Student: The target is a DUF2442 domain-containing protein from unclassified Candidatus Hydrogenedentes.

Target sequence: MIRIVEAKAHDDYTVSLVFEDGVQGVVDLSHLKDKGLFHAWSDKTFFLSLQLGGDGALRWGEDIEICPDALYLRVTGKTPEDLFSIPIPETTHA

Starting binder: SLLFLLMKKLAEEIKNNIFSKGDTALVAFSVSQRTVFVETELSDEVREILRDIFVKVFGQNGITLIDETLDEYEFEDKDGNIYTVEVADAN

Predicted structure:
Amino acid sequence: MIRIVEAKAHDDYTVSLVFEDGVQGVVDLSHLKDKGLFHAWSDKTFFLSLQLGGDGALRWGEDIEICPDALYLRVTGKTPEDLFSIPIPETTHA
Amino acid sequence: SLLFLLMKKLAEEIKNNIFSKGDTALVAFSVSQRTVFVETELSDEVREILRDIFVKVFGQNGITLIDETLDEYEFEDKDGNIYTVEVADAN
Repeated sequence: MIRIVEAKAHDDYTVSLVFEDGVQGVVDLSHLKDKGLFHAWSDKTFFLSLQLGGDGALRWGEDIEICPDALYLRVTGKTPEDLFSIPIPETTHA
Repeated sequence: SLLFLLMKKLAEEIKNNIFSKGDTALVAFSVSQRTVFVETELSDEVREILRDIFVKVFGQNGITLIDETLDEYEFEDKDGNIYTVEVADAN
């Protein structure tokens, strides 16, 4: 899995990301702010305090974490199949 | 903490079982709320896979399913602490 190596939160609930392979982009997390789990983001200072975990996950206040796996796909517009570089065997899906 | 370890294990199992089928899942959690959030493209098969993962991972730590509705799960440990899993359709 590609790790996030730099992350910065912005006032509009977007996050700028740099991945270990050099891919860069911005992910929009604003749709999550209305979910109860993320209610602490109503404090913008808390949202802006985003830190990177040692395993390359997004982390807020030792409390909230977003795993990086899907963020790479959202930044690049790729599918999991594009990410793996190996064919997903159709006969083994079942 | 135990919760962090459970959540990391849960995220790993979801990745291994969802990504390997060509789908993606955004996985997030909050320690203070004992809540896991999963956003993915839902189907009957995906729901069944996720349910089995949740039951397995929590169950390995004595945390049992006590309530289930469509796409929401509540688990309880021996001390009465409640853990919630919320699943959302990415479509």

Tutor: Every structure and binding effect we discuss is computed, and none has been measured.

Student: The first step is F4->R/I18->L, in the binder's first helix. F4 grazes target R59 and E65, while I18 has no steady contact. What happens?

Tutor: The pair is predicted to strengthen binding, and becomes the best design so far. R4 forms salt bridges with target D55 and E65, though it sits near the positive R59 and binder K8 loses its bridge to E65. L18 stays off the interface, so arginine's fit to the acidic patch is the likelier cause.

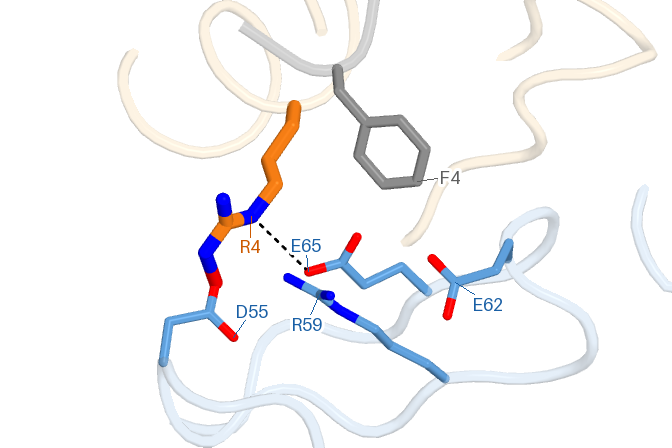
F4->R beside target D55, R59, E62 and E65, with the old side chain gray, the new one orange and target residues blue. Each close-up shows one of several predicted models, with close polar atoms joined by dashes; the discussion ignores those that don't recur across predictions.

Student: Building on that, what about A25->Q/E39->P? Loop residue A25 brushes target A70. E39, in the second strand, hydrogen-bonds to target H31 and R74 and makes a salt bridge with R74.

Tutor: It ranks far worse, with no reliable placement on the target. Proline removes the charge and a backbone NH, which may disrupt the strand, but the glutamine could also contribute.

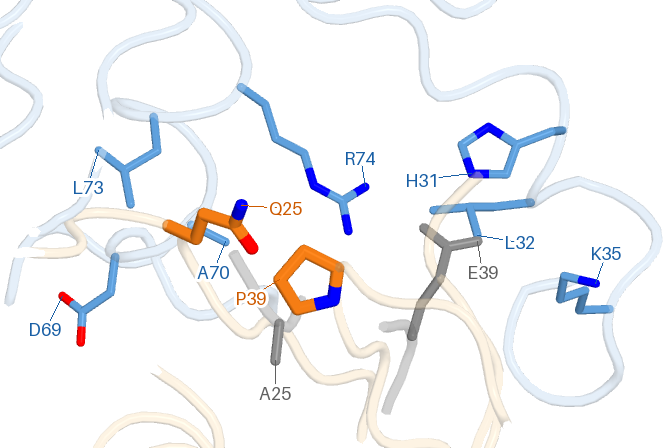
E39->P/A25->Q overlaid on the earlier pose, near target H31, A70 and R74.

Student: And F29->Y/E39->Q? F29, in the first strand, lies against target E65 and pairs with its backbone. E39 has the same partners as before.

Tutor: Computed binding goes down. Y29 keeps those contacts and adds a hydrogen bond to E65. Q39 holds H31 but lets go of R74, so losing the charge may outweigh that gain.

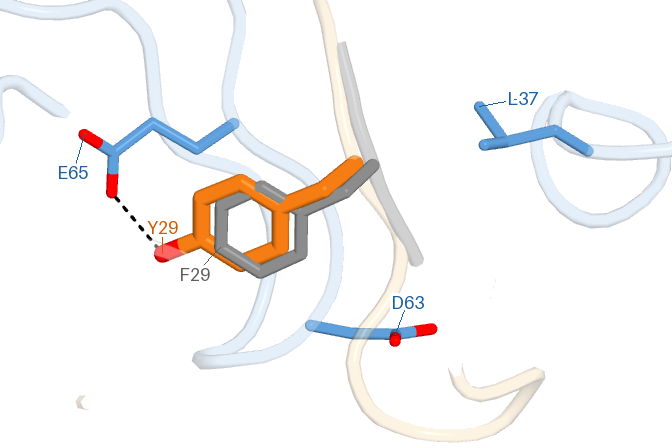
F29->Y near target L37, D63 and E65.

Student: F29->N/S30->R changes the same phenylalanine and its neighbour, which touches target L37 and hydrogen-bonds to D63. How does it fare?

Tutor: It is predicted to destabilize the complex greatly. R30 bridges to D63 and contacts L37 and I64, but N29 retains only backbone pairing, and binder Q33 loses L37. Lost packing and crowding by arginine are both plausible causes.

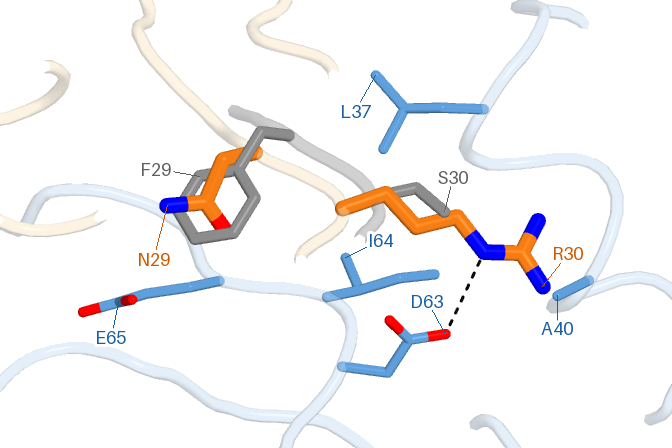
S30->R/F29->N near target L37, D63, I64 and E65.

Student: Next is V27->R/A90->Y. V27 pairs its backbone with target C67, and A90, near the binder's end, just reaches target R74.

Tutor: Computed binding falls sharply, and no dependable pose emerges. Replacing a compact, strand-favoring valine may disturb the pairing, though the tyrosine's part can't be separated out.

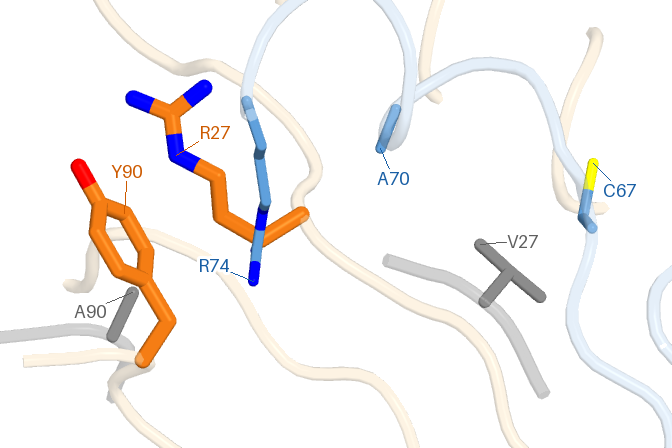
V27->R/A90->Y overlaid on the earlier pose, near target C67, A70 and R74.

Student: What about K15->N/L26->A? Helix residue K15 skims target D69, while strand residue L26 rests on target I66 and R74.

Tutor: This ranks worse. N15 still skims D69, but A26 only grazes A70, and binder E39 loses its bridge to R74. Alanine probably leaves the space over I66 underfilled.

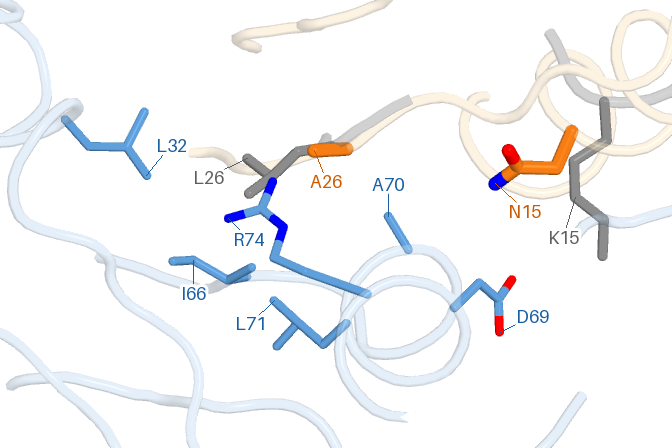
L26->A/K15->N near target I66, D69, A70 and R74.

Student: In F29->M/F37->M, one ring lies on target E65, and the other, from the second strand, on target L32, K35 and F38. What do methionines do?

Tutor: Predicted binding is essentially unchanged, so the best design so far stands. Both methionines keep the contacts, suggesting that nonpolar bulk can substitute for the rings here.

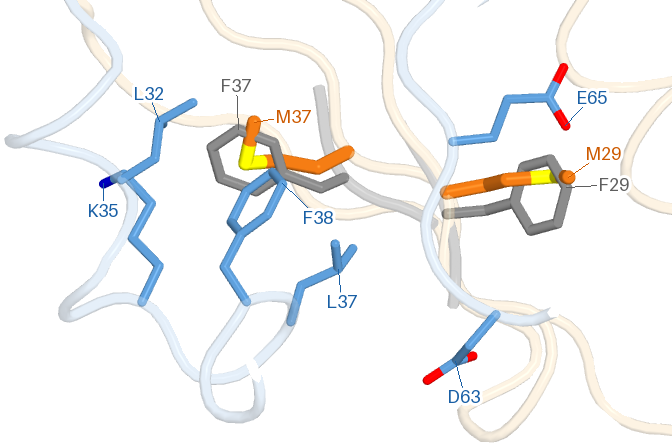
F37->M/F29->M near target L32, K35, F38 and E65.

Student: Then L26->A/V31->T? L26 covers target I66 and R74, and loop residue V31 leans on target D63 and bonds to it through the backbone.

Tutor: The edits are predicted to weaken binding. T31 keeps the bonds and adds one to target E62's backbone, but stops packing on D63. A26 again makes little contact. Both variants carrying it fall back, which points toward the missing leucine.

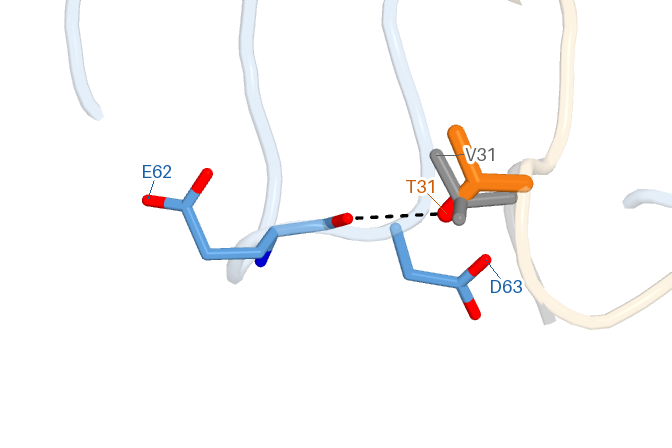
V31->T beside target E62 and D63.

Student: D23->M/Q33->L alters loop residues. D23 lightly touches target D69, A70, L73 and P80. Q33 lies on target L37 and hydrogen-bonds to its backbone.

Tutor: It ranks about the same and isn't kept. M23 only brushes P80, and L33 stays on L37 without the hydrogen bond. That bond appears dispensable, or other small gains offset its loss.

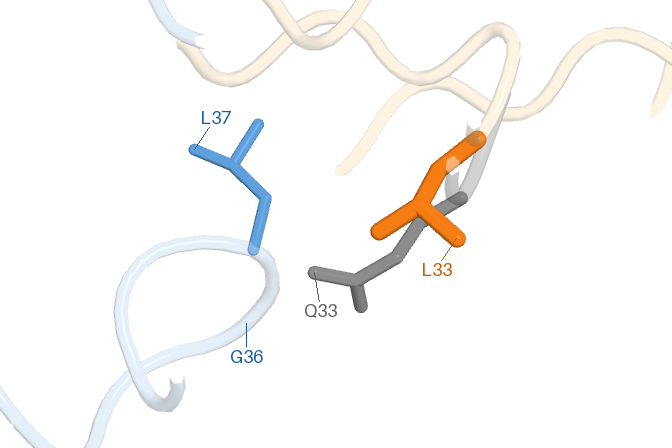
Q33->L beside target G36 and L37.

Student: How about S20->K/A28->P? Helix residue S20 touches target P80, and A28, in the first strand, sits against target F38 and I66.

Tutor: The complex is predicted to be much less stable, and its arrangement is uncertain. Proline between the pairing residues V27 and F29 could distort the strand, although K20 may also matter.

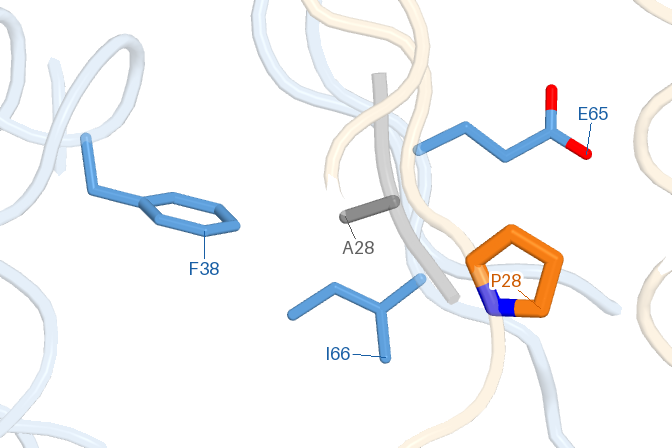
A28->P near target F38, E65 and I66.

Student: K9->R/F19->I changes the first helix. Neither residue holds a steady target contact in the best design so far. What follows?

Tutor: Computed binding goes up, and both edits carry forward. R9 stays clear of the target, whereas I19 settles onto D69, P80 and F84. Binder K8 regains E65, and K15 now meets C67. The smaller, branched isoleucine may help the helix seat better.

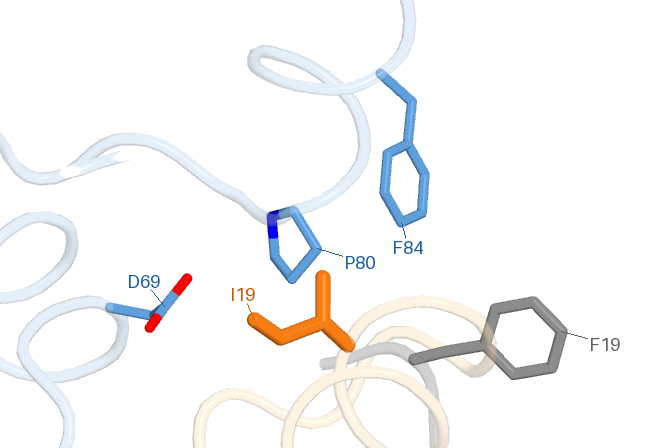
F19->I near target D69, P80 and F84, with the old binder overlaid on the new pose.

Student: From there, I19->F/V27->F? I19 has those new contacts, and V27 both pairs with and packs against target C67.

Tutor: That ranks worse. F19 reaches P80 and F84 but not D69. F27 keeps C67, while binder K15 loses it. Either ring might be displacing the helix.

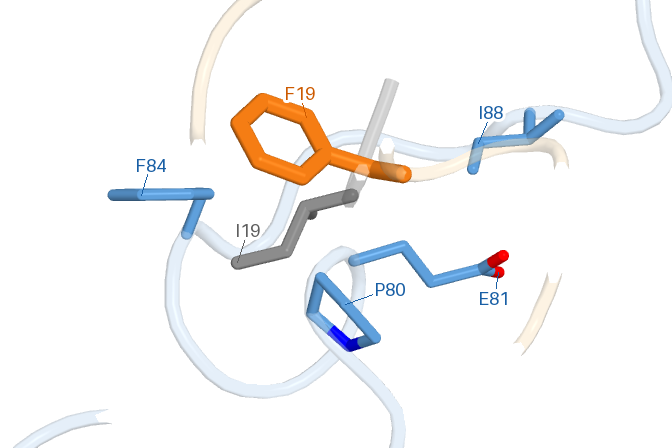
I19->F near target P80 and F84, with the old binder overlaid on the new pose.

Student: And E12->W/A28->M? Helix residue E12 sits near the like-charged target D55, and A28 faces target F38 and I66.

Tutor: They are predicted to destabilize the complex. W12 removes the repulsion but finds no lasting partner. M28 additionally reaches target L32, yet binder K15, I19 and T24 each lose packing. The added bulk may shift the binder.

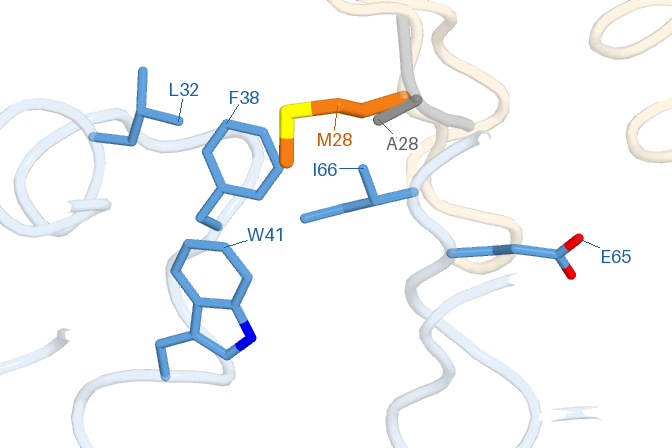
A28->M near target L32, F38 and I66.

Student: V27->F/F29->M combines edits we've seen in different pairs. The old side chains rest on target C67 and E65, respectively.

Tutor: Together they rank far worse. Backbone pairing survives, but neither side chain packs on its partner, and binder I19 loses target F84. Since M29 was tolerated earlier, F27 or the combination is the likelier problem.

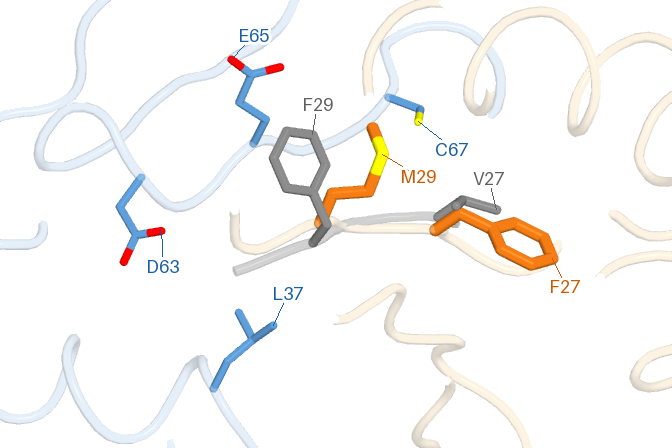
F29->M/V27->F near target D63, E65 and C67.

Student: What of E12->L/T24->K? E12 is still close to target D55, and loop residue T24 contacts target L73 and P80.

Tutor: This is predicted to stabilize the complex, making it the best design so far. L12 grazes target C67, and K24 keeps threonine's contacts. Binder E39 gains a bridge to target K35, and binder E86 engages G36 and L37. Relieving the repulsion may help, but W12 also did that without an overall gain, so the credit is uncertain.

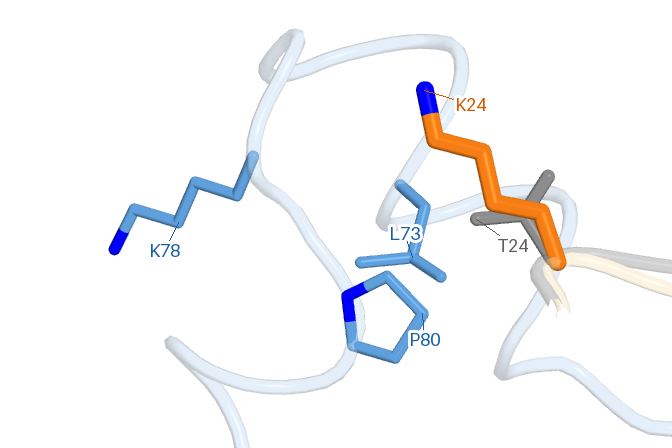
T24->K near target L73, K78 and P80.

Student: And R4->Y/I19->F? R4 now bridges to target E65 and bonds to E62's backbone, close to R59. I19 rests on target D69 and F84.

Tutor: Computed binding drops steeply. Y4 hydrogen-bonds to R59 and lies on E65, but the salt bridge is gone, and F19 packs only on P80. Weaker anchoring at both ends of the helix is a plausible explanation.

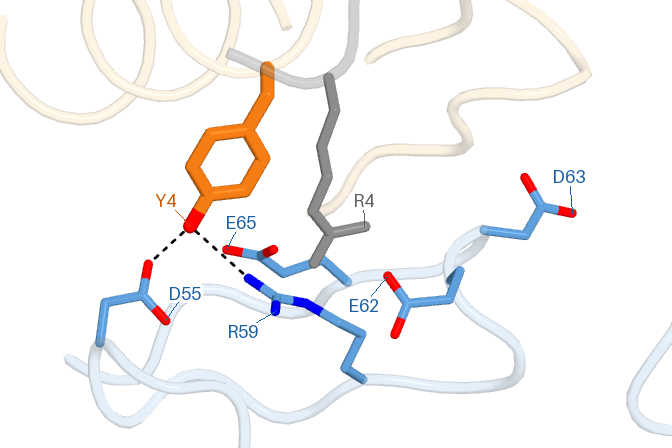
R4->Y near target D55, R59, E62 and E65.

Student: Which design is best overall?

Tutor: The one carrying F4->R/K9->R/E12->L/I18->L/F19->I/T24->K. It ranks far better than the start, with a confidently predicted interface.

Final binder: SLLRLLMKRLALEIKNNLISKGDKALVAFSVSQRTVFVETELSDEVREILRDIFVKVFGQNGITLIDETLDEYEFEDKDGNIYTVEVADAN

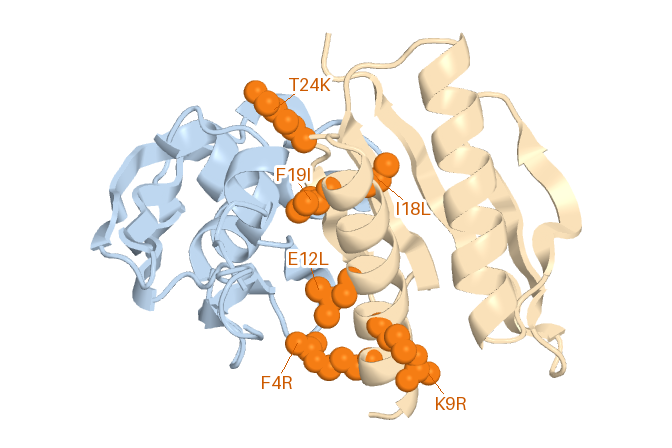
The final complex, with the target pale blue, the binder pale orange and side chains differing from the start as orange spheres.

Student: What does this target want from a binder?

Tutor: The predictions favor backbone pairing from binder V27, F29 and V31 to target C67, E65 and D63. Around it they favor compact valine at 27, alanine at 28, small serine at 30, and larger nonpolar side chains at 26, 29 and 37. L26, A28 and F37 cover the hydrophobic patch of target L32, F38 and I66.

On the helix, they favor positive residues at 4 and 8 facing target D55 and E65, isoleucine at 19 against D69 and F84, and perhaps leucine rather than an acid at 12. Glutamate at binder 39 suits target H31 and the nearby K35 or R74.

Because the edits came in pairs, the cautions are inferences: avoid proline in the contacting strands, bulk at 27, 28 or 30, shrinking 26, a small polar residue at 29, and aromatic rings at 4 and 19.